# Editing a minibinder against a ubiquitin-like domain-containing protein

The target was a ubiquitin-like domain-containing protein from Eubacteriales.

Target sequence: MILVEVYVAAMDETYDFMLDEHAGIGQIIGELSEMLSKKVKNPIPDKGTPFMLCSMDQKEILPEEKTLAGCKIKDGHKLLLV

Starting binder: AIRIRRRSRGRRRIYRELLRWLLEEIDREFREARGGGPPEDREENERIRRLIRRIREIIMQLDALLAA

In silico complex, binder last:
């Protein structure tokens, strides 16, 4: 588990998440989207609106087929969710 | 997954710059994919186009907030 800061651009809000760095990034994006859509903001307005996870520190788009560990994301990293 | 919520203000200018970088990065990679290969994944291409449009809208919203 690592602690990361996630800026959610659509909401202009930053949240801290404890994430499993061995989980797939695609899975993580889905879990983040669901939690944010249901608990802190309106549901995603249309079907297929994609969310993408990027590393602010590395300036890199994180591929969905990898893990956070595979992308070398570490504790305290700053991520961007769009 | 454990969620810890935190609010961040005063960093909108930094986030706007990062979003502009991201938009340019996605746009560059999308153009390279078109030029280098067939757009066989129509669903993925449409997903990327919607993402680009969404990011532009978010940047416009941040610009409006910063301009006040």
């Amino acid at each position: 588990m690592i602690l990361v800061e996630v800026y959610v651009a659509a909401m202009d809000e930053t949240y801290d998440f404890m994430l499993d760095e061995h989980a797939g990034i695609g899975q993580i994006i889905g879990e983040l989207s669901e939690m944010l859509s249901k608990k802190v903001k309106n549901p995603i307005p249309d079907k297929g609106t994609p969310f993408m996870l990027c590393s602010m520190d590395q300036k890199e788009i994180l591929p969905e087929e990898k893990t956070l560990a595979g992308c070398k994301i570490k504790d305290g990293h700053k991520l961007l969710l769009v | 997954a454990i969620r810890i919520r935190r609010r961040s203000r005063g960093r909108r200018r930094i986030y706007r710059e990062l979003l502009r970088w991201l938009l340019e990065e996605i746009d560059r990679e999308f153009r390279e994919a078109r030029g280098g290969g067939p757009p066989e994944d129509r669903e993925e291409n449409e997903r990327i186009r919607r993402l680009i449009r969404r990011i532009r809208e978010i940047i416009m919203q941040l610009d409006a907030l910063l301009a006040a």

All structures here were computed, and each edit's effect was inferred from the predicted interface rather than measured.

## p.Ile4Val/p.Arg7Tyr

The design p.Ile4Val/p.Arg7Tyr was predicted to impair binding. Binder Ile4, in the strand, had only grazed target Tyr15 and Asp16, while loop residue Arg7 brushed target Glu13 and Thr14. The variant could not be placed reliably, which such light contacts did not explain. The starting binder remained the template.

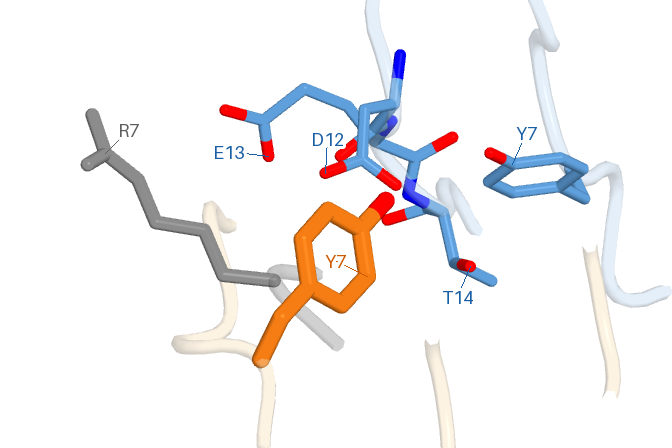
The p.Arg7Tyr variant laid onto the earlier pose near target Tyr7, Asp12, Glu13 and Thr14, with the old side chain gray, the new orange and target residues blue. In every panel, a dashed line is a polar contact in that particular model; a bond that most other predictions lack is treated as absent in the text.

## p.Arg3Ser/p.Arg7Pro

With p.Arg3Ser/p.Arg7Pro, the binder came out far ahead in the prediction and became the template. Both arginines had made only glancing contact. Ser3 now formed a backbone hydrogen bond with target Asp16, and Pro7 packed against target Tyr7 and Asp12. Binder Arg5 also paired its backbone with target Thr14, although binder Arg11 lost its salt bridge to target Glu5 and binder Tyr15 its hydrogen bond to Thr14. Closer strand pairing, perhaps aided by proline's rigidity, may explain the gain.

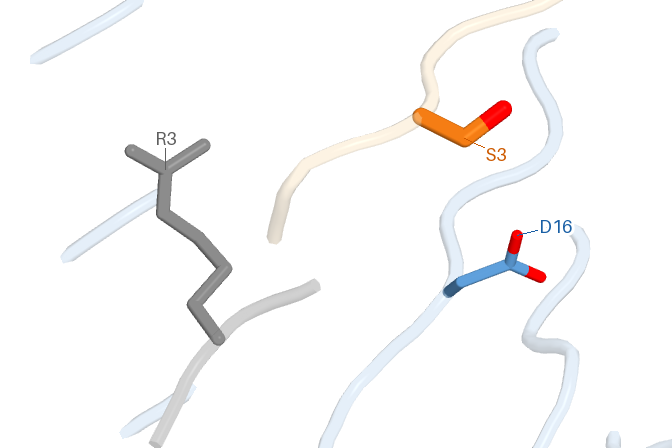
The p.Arg3Ser edit beside target Asp16, with the old binder laid onto the new pose.

## p.Ile2Asn/p.Tyr15Phe

The pair p.Ile2Asn/p.Tyr15Phe was computed to be strongly unfavorable. Binder position 2 skimmed target Asp16 before and after, and Phe15, in the first helix, kept tyrosine's packing against target Tyr7 and Met56. The contacts offered no clear explanation.

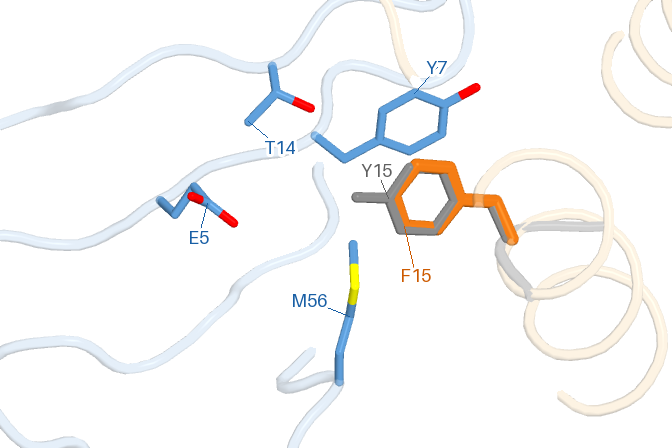
The p.Tyr15Phe edit among target Glu5, Tyr7, Thr14 and Met56.

## p.Tyr15Phe/p.Ile55Leu

Combining p.Tyr15Phe/p.Ile55Leu was predicted to impair binding severely, leaving no trustworthy pose. Binder Ile55, in the second helix, had lacked a steady target contact in the template. A second setback with Phe15 hinted that the tyrosine hydroxyl mattered, though that edit was never tested alone.

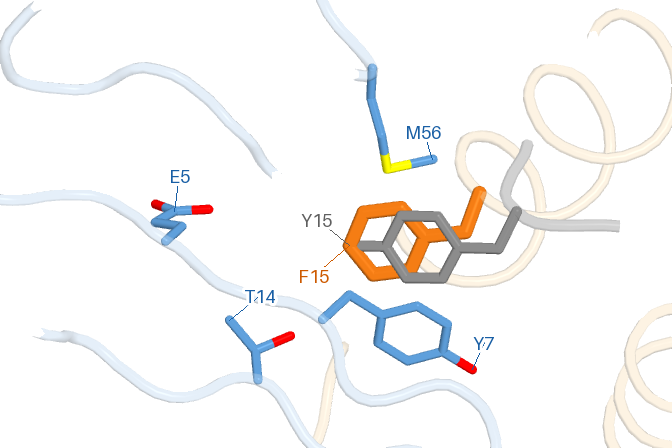
The p.Tyr15Phe edit with target Glu5, Tyr7, Thr14 and Met56.

## p.Ser3Asp/p.Leu22Ile

The design p.Ser3Asp/p.Leu22Ile fell far behind in the prediction. Binder Asp3 lost the backbone bond to target Asp16, possibly because the carboxylates repelled each other. In the first helix, Leu22 had nestled among target Met52, Cys54, Ile61 and Val82. Isoleucine, which branches nearer the backbone, reached only Cys54 and Ile61.

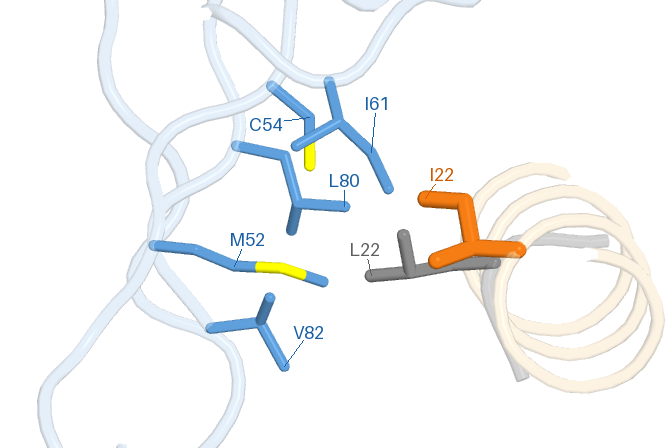
The p.Leu22Ile edit among target Met52, Cys54, Ile61, Leu80 and Val82.

## p.Arg5Gly/p.Phe30Glu

The edits p.Arg5Gly/p.Phe30Glu were computed to be highly unfavorable, and the binder's placement became uncertain. Binder Arg5 had formed salt bridges with target Glu5 and Asp16 while pairing with target Thr14. Glycine removed the charge and probably loosened the strand. Binder Phe30 had no steady target contact, but a charge there might have disturbed the fold.

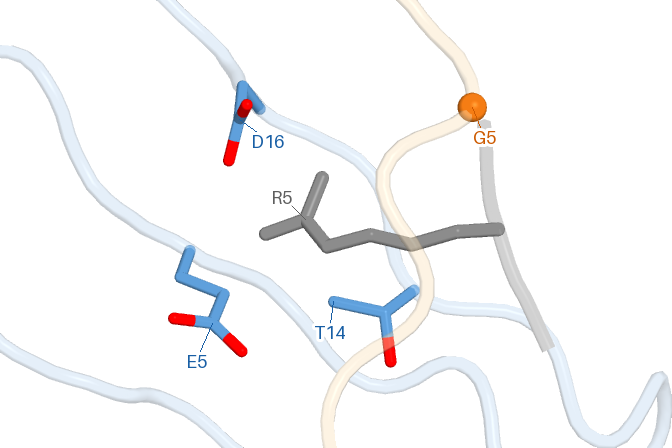
The p.Arg5Gly variant laid onto the earlier pose near target Glu5, Thr14 and Asp16.

## p.Arg11Lys/p.Arg54Ser

Predicted binding was essentially unchanged by p.Arg11Lys/p.Arg54Ser, and the template stayed. Binder Arg11 had sat near the like-charged target Lys78. Binder Arg54 had packed on target Thr49 and Phe51 and hydrogen-bonded to the target's Val82 backbone. Neither replacement kept a steady contact, while binder Arg47 picked up target Pro50. Either the arginines contributed little, or gains and losses cancelled.

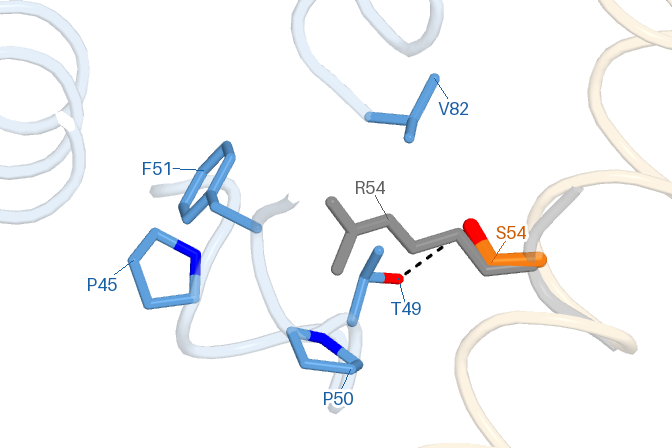
The p.Arg54Ser edit near target Thr49, Pro50, Phe51 and Val82.

## p.Glu25Asp/p.Ile26Arg

The design p.Glu25Asp/p.Ile26Arg came out behind in the prediction. In the first helix, the shorter Asp25 lost a faint contact with target Ile61. Binder Ile26 had packed against target Met52, whereas arginine merely brushed Ile61. New polar contacts with target Glu5 and Thr49 apparently did not make up for the lost hydrophobic packing.

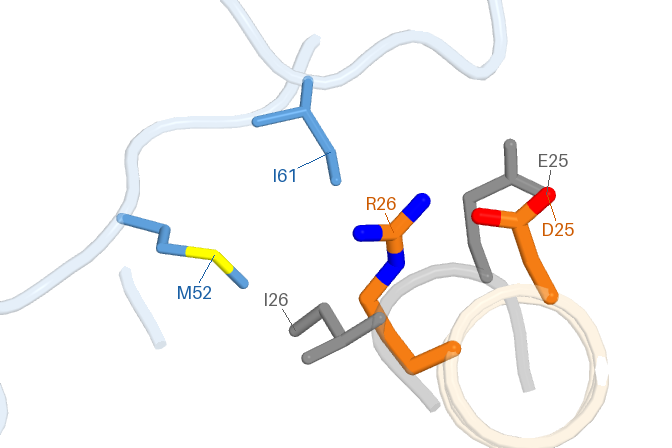
The p.Glu25Asp/p.Ile26Arg edits beside target Met52 and Ile61.

## p.Ser3Ala/p.Arg6Met

A large predicted impairment of binding followed p.Ser3Ala/p.Arg6Met. Binder Ala3 kept the backbone bond to target Asp16 but not serine's packing there. In the loop, Met6 lost arginine's light contact with target Asp12 and Glu13, and binder Trp21 also slipped off target Glu60. Removing polar groups beside acidic residues may have been costly.

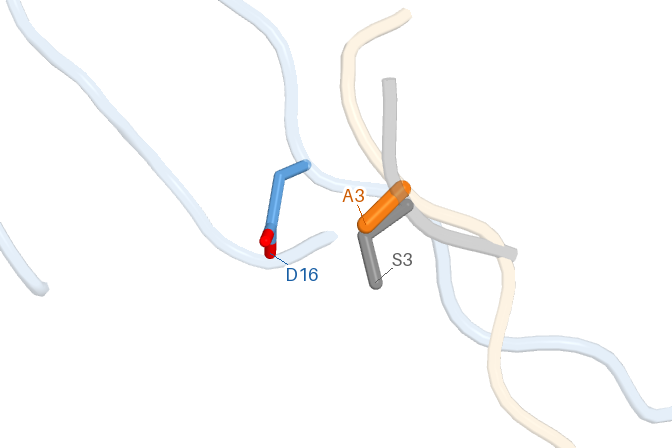
The p.Ser3Ala edit beside target Asp16.

## p.Arg5Leu/p.Ile26Val

The prediction put p.Arg5Leu/p.Ile26Val far behind, without a dependable pose. Like glycine, leucine could not supply binder Arg5's salt bridges to target Glu5 and Asp16, suggesting that the charge mattered. Valine also shortened the side chain that had reached target Met52, so either edit could have contributed.

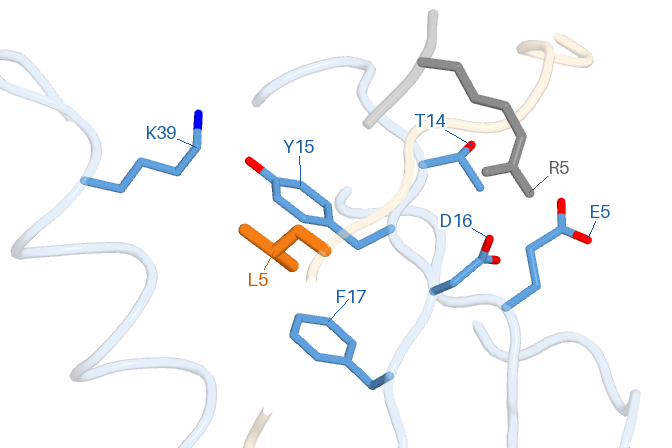
The p.Arg5Leu variant laid onto the earlier pose near target Glu5, Thr14 and Asp16.

## p.Arg6Met/p.Pro7Thr

The loop edits p.Arg6Met/p.Pro7Thr were computed to be very unfavorable, and no convincing complex emerged. Methionine again removed a positive charge near target Asp12 and Glu13. Threonine replaced the proline ring that had rested on target Tyr7 and Asp12, perhaps leaving the loop too flexible.

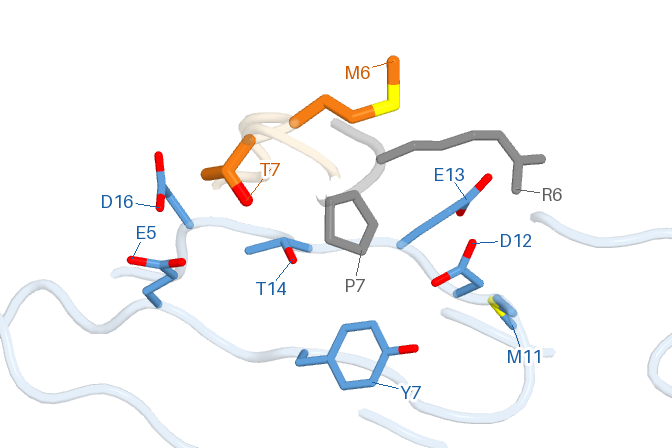
The p.Arg6Met/p.Pro7Thr variant laid onto the earlier pose near target Tyr7, Asp12 and Glu13.

## p.Arg6Lys/p.Leu18Val

The design p.Arg6Lys/p.Leu18Val was predicted to improve binding and became the template. Where arginine had hardly engaged, binder Lys6 formed a salt bridge with target Glu13 and hydrogen-bonded to the backbone of target Met11 and Asp12. In the first helix, Val18 kept leucine's contact with target Met56 but lost target Lys59. Binder Tyr15 regained its bond to target Thr14, while Pro7 left target Tyr7. Lysine's compact charged tip seemed the likelier source of the gain, though it was not isolated.

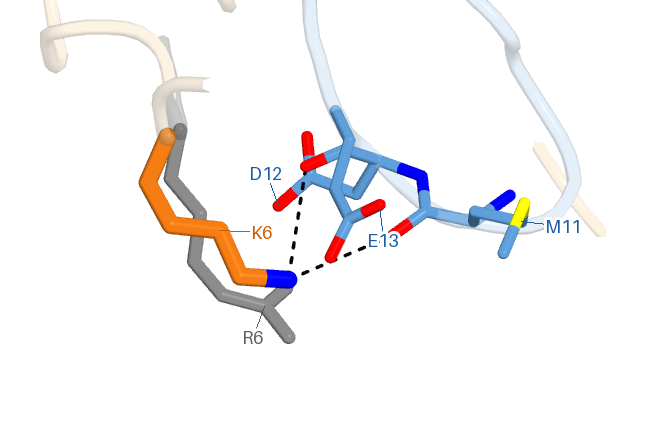
The p.Arg6Lys edit beside target Met11, Asp12 and Glu13.

## p.Ile4Asn/p.Arg50Gly

The pair p.Ile4Asn/p.Arg50Gly was computed to be unfavorable. Binder Asn4 kept isoleucine's packing on target Glu13 and Tyr15 and added a hydrogen bond to Glu13. However, binder Ser3 lost its backbone bond to target Asp16 and Ile2 left target Met18, suggesting a fraying strand. Gly50 gave up arginine's contact with target Asp46 and may have destabilized the second helix.

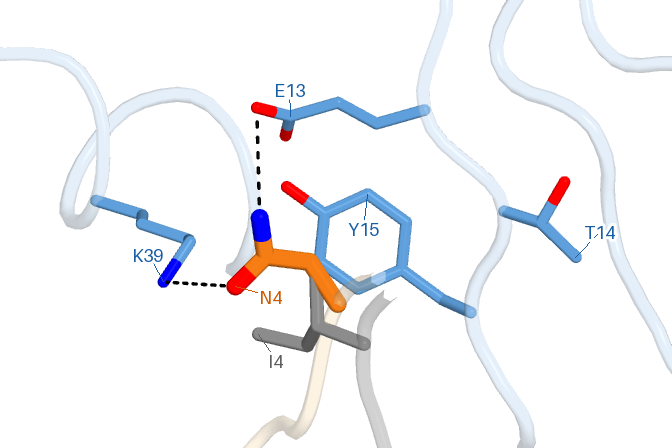
The p.Ile4Asn edit near target Glu13, Thr14, Tyr15 and Lys39.

## p.Tyr15His/p.Trp21His

Binding was predicted to be greatly impaired by p.Tyr15His/p.Trp21His, with no reliable placement. Binder Tyr15 had packed on target Tyr7 and Met56 and bonded to target Thr14, while Trp21 lay against target Lys59 and Glu60. Histidine's smaller, more polar ring probably filled these sites poorly.

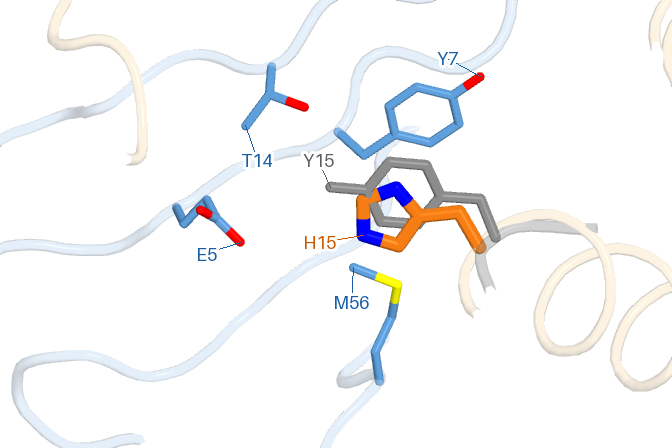
The p.Tyr15His variant laid onto the earlier pose near target Tyr7, Thr14 and Met56.

## p.Ile2Asn/p.Trp21Tyr

The design p.Ile2Asn/p.Trp21Tyr trailed far behind in the prediction. Binder Asn2 lost isoleucine's backbone bond to target Asp16 and its packing on target Met18. Tyr21 reached target Lys59 but not Glu60. The helix seemed to shift, with binder Leu22 and Ile26 leaving target Met52 for other contacts and Leu19 losing target Ala9.

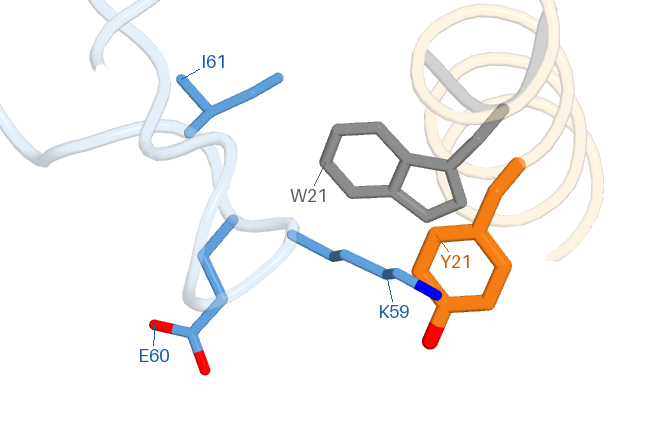
The p.Trp21Tyr edit beside target Lys59, Glu60 and Ile61.

## p.Leu19Trp/p.Trp21Gln

The edits p.Leu19Trp/p.Trp21Gln were computed to be strongly unfavorable, leaving the pose unresolved. Binder Leu19 had fitted against target Ala9 and Leu80, where tryptophan was plausibly too bulky. Glutamine removed the broad ring that had covered target Lys59 and Glu60.

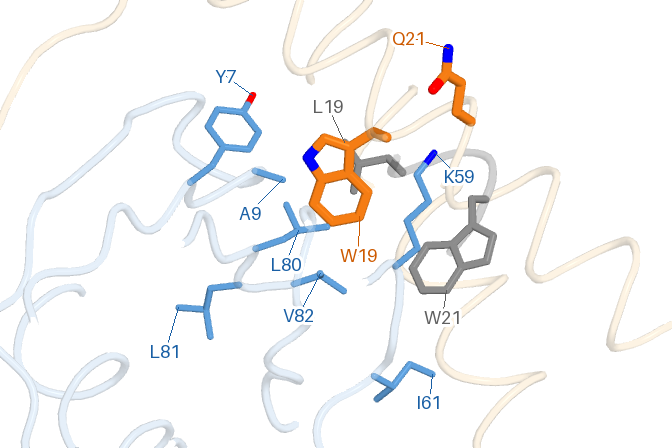
The p.Leu19Trp/p.Trp21Gln variant laid onto the earlier pose near target Ala9, Lys59, Ile61 and Leu80.

## The resulting binder

The best design carried p.Arg3Ser/p.Arg6Lys/p.Arg7Pro/p.Leu18Val. It came out far ahead of the starting binder in the prediction, with a confidently modelled interface.

Final binder: AISIRKPSRGRRRIYREVLRWLLEEIDREFREARGGGPPEDREENERIRRLIRRIREIIMQLDALLAA

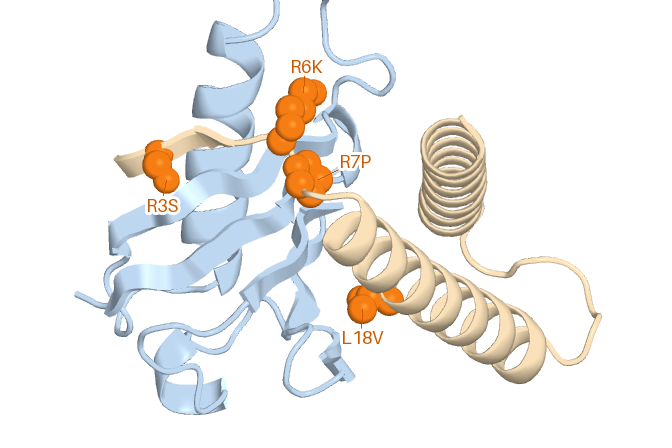
The final complex, with the target pale blue, the binder pale orange and side chains differing from the start as orange spheres.

## What this target wanted

The predictions favored a binder strand paired with target Thr14 and Asp16. That strand and its loop did best with hydrophobic Ile2 and Ile4, small polar Ser3, rigid Pro7, and positive Arg5 and Lys6 facing the target's acidic side chains.

In the binder's first helix, they favored Tyr15 against target Tyr7, Thr14 and Met56, and a large aromatic Trp21 over target Lys59 and Glu60. Aliphatic Leu19, Leu22 and Ile26 covered the hydrophobic surface around target Ala9, Met52, Ile61, Leu80 and Val82, supported by the second helix. Binder positions 11, 18 and 54 appeared more tolerant.

The predictions argued against uncharged residues at binder positions 5 and 6, an acid at 3, asparagine at 2 or 4, replacing Tyr15, shrinking Trp21, and reshaping Leu19, Leu22 or Ile26. Because every design paired its edits, these preferences for individual positions remained inferences.